The target was the cell division protein ZapA from Bacteroidota.

Target sequence (residues cited without a prefix): MDATQKIKINVVVAERSYRITVNSSDEEKVRKAVDLVNQNVKRNKENNVYRDFQDLLSMSCLQFATENVKYEADHTYRDQCLEQKLEELSALLDENLDS

Starting antibody Fv (heavy chain H:, light chain L:, each numbered sequentially): VH: QVQLKESGPGLVQPSQTLSLTCTVSGFSHTIYMDNWVRQATGRGLEWMGGVYHVGMTFYNSALKSRLTITRDTSKSQVFLKMHSLQSEDTATYYCARTTFNFDQFILKMDAWGQGTTVTVSS VL: DIQMTQSPASLSASLGETVTIECRASEDIRKALAWYQQKPGKSPQLLIYNANKLETGVPSRFSGSGSGTQYSLKINSLQSEDVASYFCQHHVFSLSTFGGGTKLELK

Predicted complex (target, then binder):
Amino acid sequence: MDATQKIKINVVVAERSYRITVNSSDEEKVRKAVDLVNQNVKRNKENNVYRDFQDLLSMSCLQFATENVKYEADHTYRDQCLEQKLEELSALLDENLDS
Amino acid sequence: QVQLKESGPGLVQPSQTLSLTCTVSGFSHTIYMDNWVRQATGRGLEWMGGVYHVGMTFYNSALKSRLTITRDTSKSQVFLKMHSLQSEDTATYYCARTTFNFDQFILKMDAWGQGTTVTVSS
Amino acid sequence: DIQMTQSPASLSASLGETVTIECRASEDIRKALAWYQQKPGKSPQLLIYNANKLETGVPSRFSGSGSGTQYSLKINSLQSEDVASYFCQHHVFSLSTFGGGTKLELK
């Protein structure tokens, strides 16, 4: 299984180089995540609402965390809507099967 | 529209602890920080500190040793506690919201409460 | 810490005049500067953000300019409702600092 293979890759995250070990099956996802972080940090750096580099990282972390919380809430809502719809369909099926 | 309203005691004695509440109504879809700003009569504005929607806090370094800002998200409230009050702490205390716009990366302190006056006297 | 120095502390002007209020930062603040109007007995209201951007609903006779450490608020064609105190503010993600204020009065 390719998921058990470990490889070492070099990445630059927020202007600092890292050599990290990842599963070979995850390499593309990790590189995409690094790109997303770097794009966000760059955009925060291009605006003028930070004091220092820690502000830049904190803004990026807060942005990703806020989106994740919204994503989790959206998943919960969709799950509840699906459950409600399945209950409605079940009730409708019971009415027609009893007839 | 976000609306903010401060509440708390109008008169306190020196060395006591000030407790103020900012009640927020309205909804925000973005990153925000709720701030406390005070103004002594006839004087300038002094930023005291703020708390982000996720609970992360920042303080004016001159006040940090005796100041705590917290929030209760379930009640849409922000709190200020300030210890060791002195006559210099007599002021109008405002809460104000800073909104950070993700798309334009703009940070604005554009919503202010009416303020509550606190007098520290012996 | 960044210090904001605002001048003049008070200003008298006639209706229709153009007035300028100055704000100086102790270091480069990269246009992270706002201006506020506070009428007597009222809370502050945002006029200008990012040094030169006009907040919605603010009359176009207000304008902001500057870069680096030096910033200005200009009020063209002064109106009676412009009698107020004005404050500059440096505000970033992790802090805020206000200038000392300028009290504007009519002659």

All structures and binding outcomes here are computed predictions, with no measurements behind them.

## Trial 1

L:R30→M and L:F93→W were tried together. The arginine had hydrogen-bonded to N48 and Y50; the phenylalanine had lain against D55, S58, M59 and L62, its backbone bonded to that of V49. What the pair produced was weaker predicted binding than the starting design, which remained the incumbent. No reliable pose emerged, so lost hydrogen bonds and an oversized ring were both possible causes.

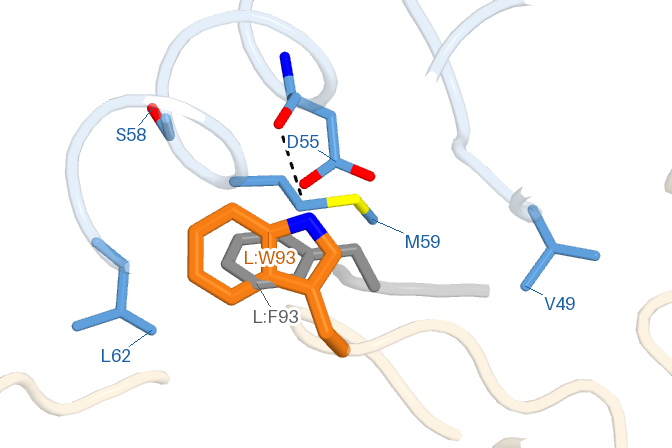
L:F93→W, old side chain gray and new orange, with target residues V49, D55, S58, M59 and L62 in blue. Dashes in these pictures mark polar contacts in a single prediction; the text follows the consensus of the predictions, so the two can differ.

## Trial 2

L:V92→I enlarged a side chain touching V49, Y50 and R51. Set against the incumbent, the variant was predicted to bind about equally and was not kept. The extra carbon seemed tolerated, though its placement was uncertain.

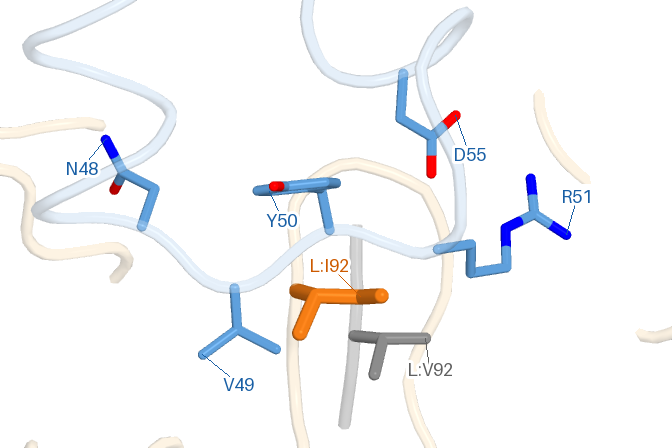
L:V92→I with V49, Y50 and R51.

## Trial 3

H:H29→I and H:F105→Y changed a histidine whose backbone bonded to K70 and a ring resting on R43, N44 and N47. It would seem that they left modelled affinity lower. The complex was too uncertain to show why.

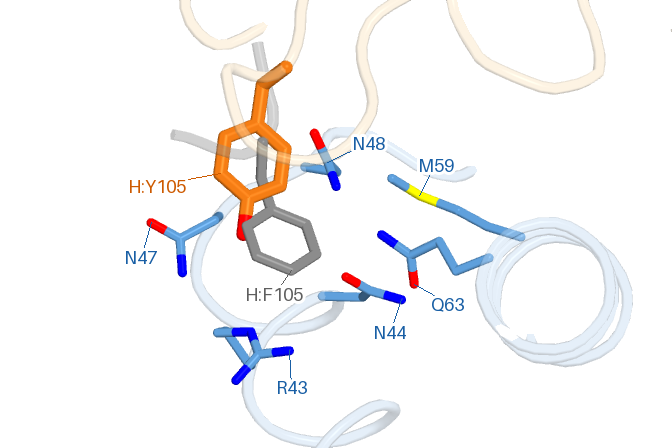
H:F105→Y with R43, N44, N47 and N48.

## Trial 4

This trial combined H:I31→E, L:I29→Y, L:V92→T and L:S94→D. H:I31 had touched L62, L:I29 nothing consistently, and L:V92 the V49–R51 loop, while L:S94 hydrogen-bonded to R51 and D55. Predicted affinity decreased, and no dependable pose was found. Carboxylates beside hydrophobic L62 and acidic D55 were plausible liabilities.

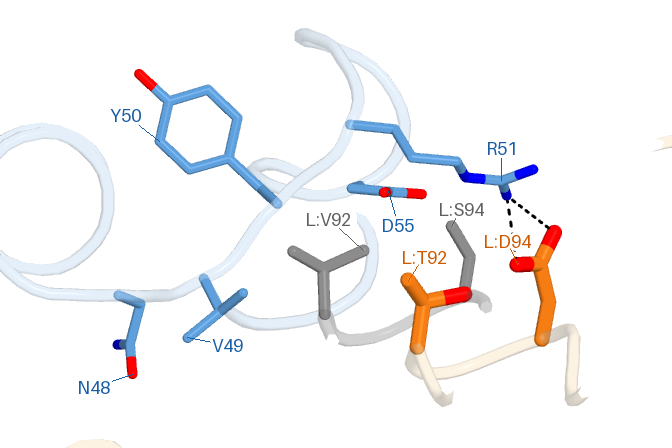
L:V92→T and L:S94→D with V49, Y50, R51 and D55.

## Trial 5

The replacements were H:I31→T, H:D103→G, H:F105→V and L:V92→R. The old residues had respectively met L62, grazed R43, covered the helix around N44 and leaned on the V49–R51 loop. The computed call: worse. Without a trustworthy structure, one could only suspect reduced packing or repulsion between the new arginine and R51.

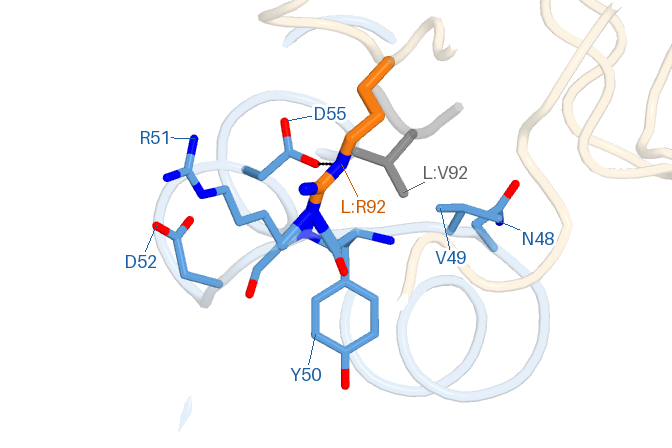
L:V92→R with V49, Y50, R51 and D52.

## Trial 6

H:Y52→N and H:F102→D removed rings from L62 and Q63, H:D103→T altered a marginal neighbour of R43, and L:S94→W replaced the partner of R51 and D55. Together they produced weaker predicted binding and no clear pose. Losing aromatic surface or crowding the serine's site might have been responsible.

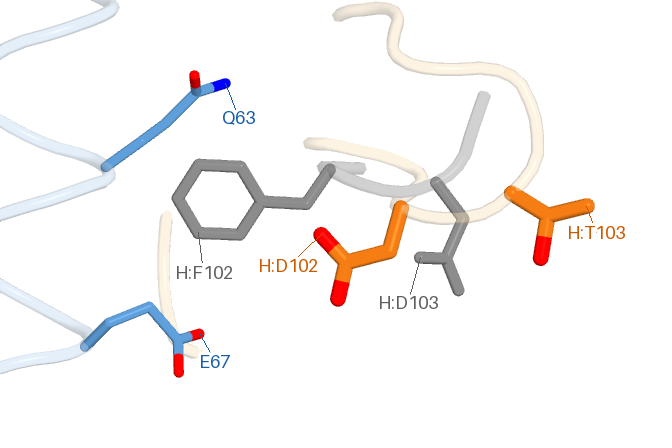
H:F102→D and H:D103→T with Q63 and E67.

## Trial 7

H:I31→R alone replaced the isoleucine on L62. Against the incumbent, this variant was a weaker binder in the prediction. The arginine could not be placed reliably, but a flexible, charged side chain was probably a poor substitute against leucine.

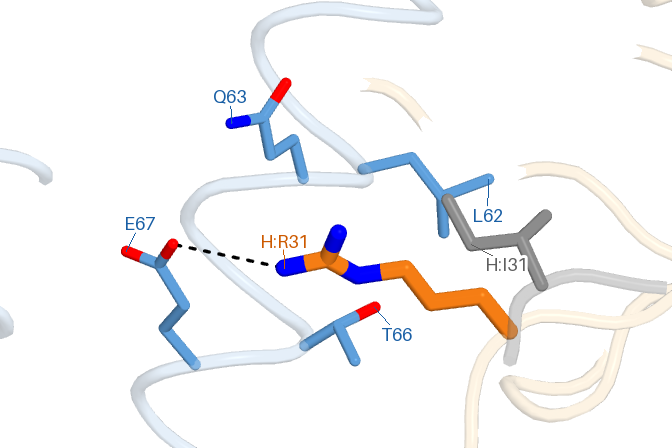
H:I31→R with L62, Q63, T66 and E67.

## Trial 8

H:F105→T took the ring off R43, N44 and N47, and L:S94→N changed the serine bonded to R51 and D55. These appeared to leave computed affinity lower. The geometry was unresolved, though asparagine may have been too long to reproduce serine's hydrogen bonds.

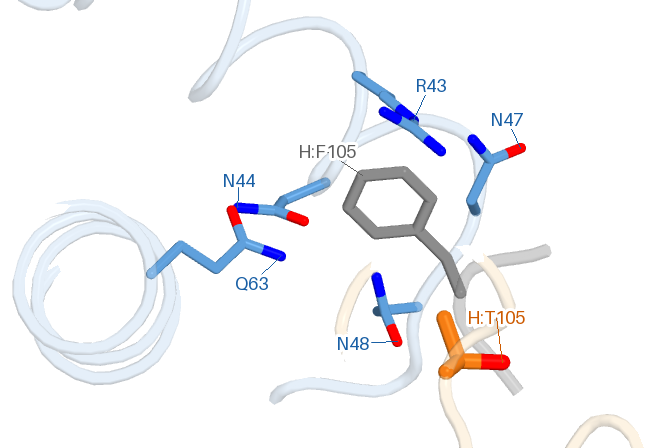
H:F105→T with R43, N44, N47 and N48.

## Trial 9

H:F102→W and H:F105→Y enlarged the rings on Q63 and around N44; L:S94→A removed the hydroxyl serving R51 and D55; and L:L95→I reshaped a contact with R51. Expected affinity fell relative to the incumbent, still the starting design. No convincing pose distinguished crowding from lost hydrogen bonding.

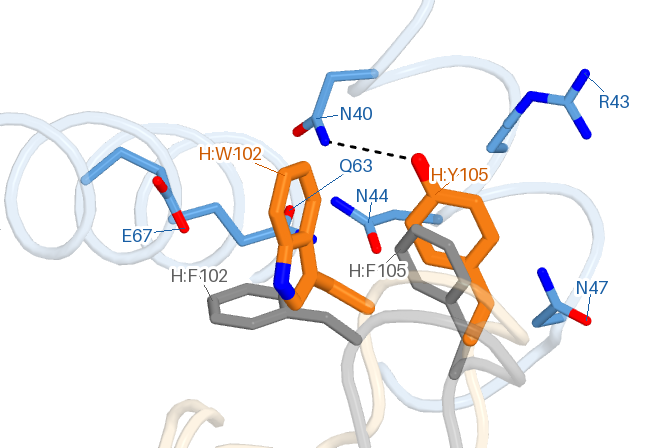
H:F105→Y and H:F102→W with R43, N44, N47 and Q63.

## Trial 10

H:I31→Y, at the L62 contact, came with H:D110→Q, at a position without a steady target partner. The predicted call was better, and this became the incumbent. The tyrosine lay against Q63 and T66, while H:Q110 still made no lasting contact. The ring's reach along the helix was the likelier explanation, although neither replacement was tested alone.

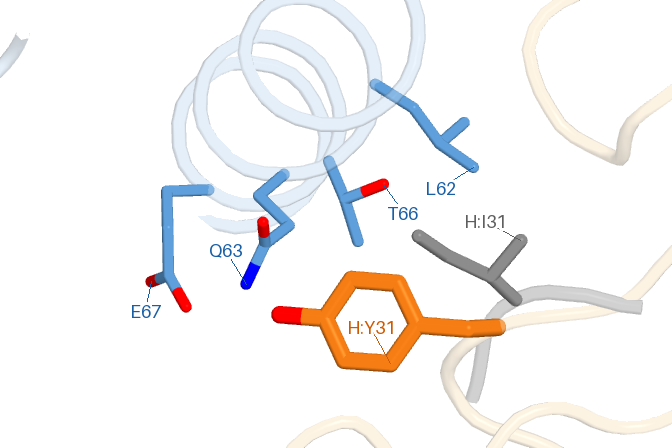
H:I31→Y with L62, Q63, T66 and E67.

## Trial 11

Next came H:H29→D, H:Y52→T, H:F105→N and L:R30→K. In the incumbent, H:H29 had no stable contact, H:Y52 touched L62, H:F105 touched R43 and N47, and L:R30 hydrogen-bonded to N48 and Y50. What they produced was tighter predicted binding, and all four were kept.

H:D29 stayed unengaged and H:T52 retained L62. H:N105 met N47 and N48 and bonded to the V49 backbone, while L:K30 gave up the arginine's bonds and joined L:A32 against V49. H:F102 gained a backbone hydrogen bond to N48. Meanwhile L:V92 lost Y50, and L:F93 lost D55 and its bond to V49. Hydrogen bonding to the N48–Y50 stretch thus shifted toward the heavy chain, perhaps because a small amide suited the exposed backbone.

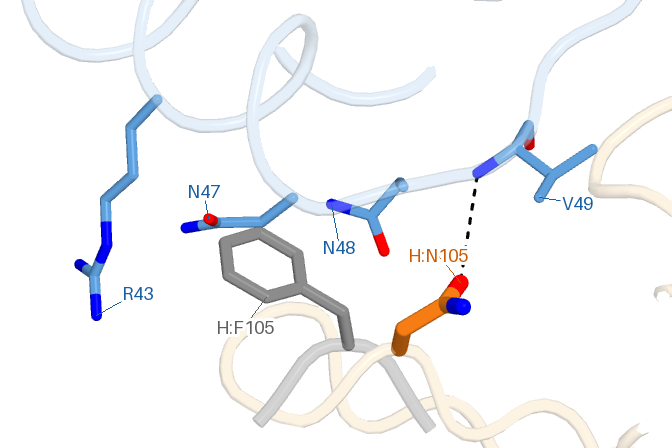
H:F105→N with R43, N47, N48 and V49.

## Trial 12

H:N105→L replaced the amide bonded to V49, and L:F93→Y added a hydroxyl to the ring on S58, M59 and L62. Set against the incumbent, the variant was a far weaker predicted binder, with no credible pose. Leucine's side chain cannot hydrogen-bond, and the hydroxyl may have been costly to bury.

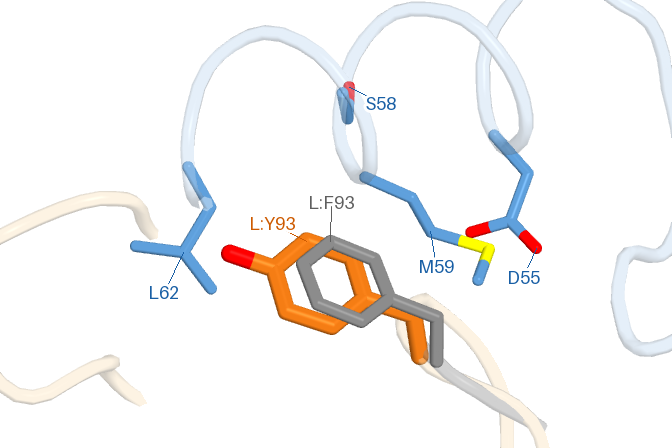
L:F93→Y with D55, S58, M59 and L62.

## Trial 13

H:H53→Q changed a histidine that touched L62 and hydrogen-bonded to T66. It seemed to leave modelled affinity higher and was carried forward. Glutamine kept L62 but lost the bond. Elsewhere H:Y31 bonded to E67, H:M56 reached C61 and H:F100 reached L62, suggesting that the heavy-chain loops had settled better onto the helix.

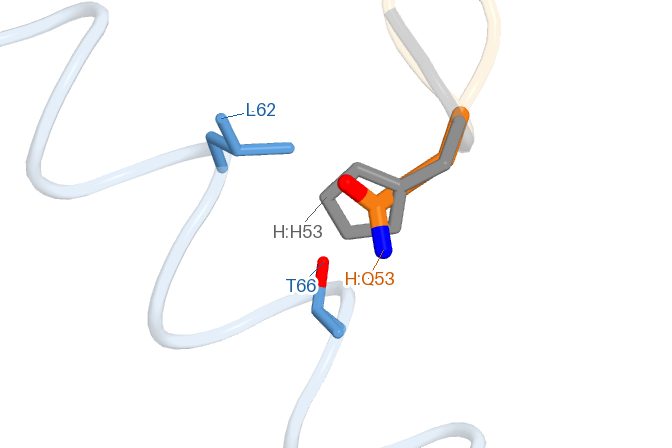
H:H53→Q with L62 and T66.

## Trial 14

H:Y31→I, H:N105→F and L:K30→R restored starting residues, alongside L:A32→V. The tyrosine had engaged L62, Q63, T66 and E67, the asparagine N47 through V49, and both light-chain residues V49. Predicted affinity dropped sharply, and the incumbent stood. No pose was secure, but losing the tyrosine and asparagine hydrogen bonds could have contributed.

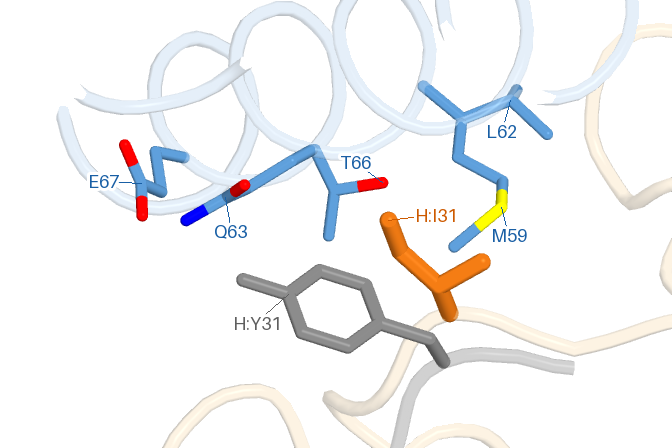
H:Y31→I with L62, Q63, T66 and E67.

## Trial 15

L:V92→I and L:F93→I changed a valine on V49 and R51 and a ring on S58, M59 and L62. The computed call: better, and both were kept. L:I92 recovered Y50, and L:I93 exchanged L62 for D55; H:Q53 also reached T66, and H:F58 reached S58. Since L:V92→I had been neutral earlier, the smaller residue at L:93 may have allowed a closer fit, although the background had changed too.

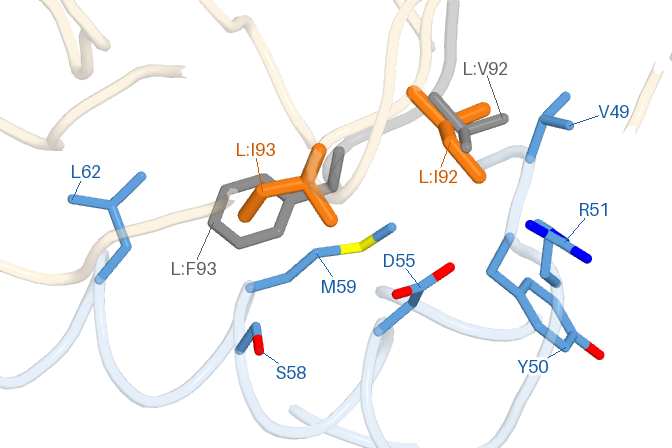
L:F93→I and L:V92→I with V49, Y50, R51, D55, S58 and M59.

## The resulting design

The design from trial 15 was best overall, predicted to bind far better than the start, with a moderately confident interface.

Its sequence: VH: QVQLKESGPGLVQPSQTLSLTCTVSGFSDTYYMDNWVRQATGRGLEWMGGVTQVGMTFYNSALKSRLTITRDTSKSQVFLKMHSLQSEDTATYYCARTTFNFDQNILKMQAWGQGTTVTVSS VL: DIQMTQSPASLSASLGETVTIECRASEDIKKALAWYQQKPGKSPQLLIYNANKLETGVPSRFSGSGSGTQYSLKINSLQSEDVASYFCQHHIISLSTFGGGTKLELK

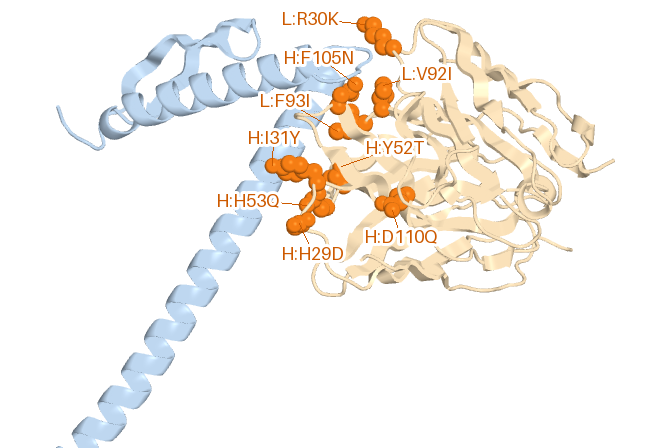
The whole final complex, target pale blue and binder pale orange, with side chains that differ from the start as orange spheres.

The predictions favored a binder that covered the helix around L62 while holding the N48–R51 loop. On the helix, that meant an aromatic with a polar tip at H:31, reaching E67, and uncharged packing around L62 from H:T52, H:Q53, H:V54, H:M56, H:F100 and H:F102. Glutamine at H:53 was the only gain isolated by a single replacement.

Around the loop, they favored branched aliphatics at L:92 and L:93, L:K30 and L:A32 against V49, and serine at L:94 bonded to D55. A small amide at H:105 was also preferred, although it finally retained only its N47 contact.

They argued against arginine at H:31. More tentatively, because these came in combinations, they disfavored glutamate or threonine there, larger rings at L:93, replacing L:S94, and exchanging H:N105 for a hydrophobic side chain.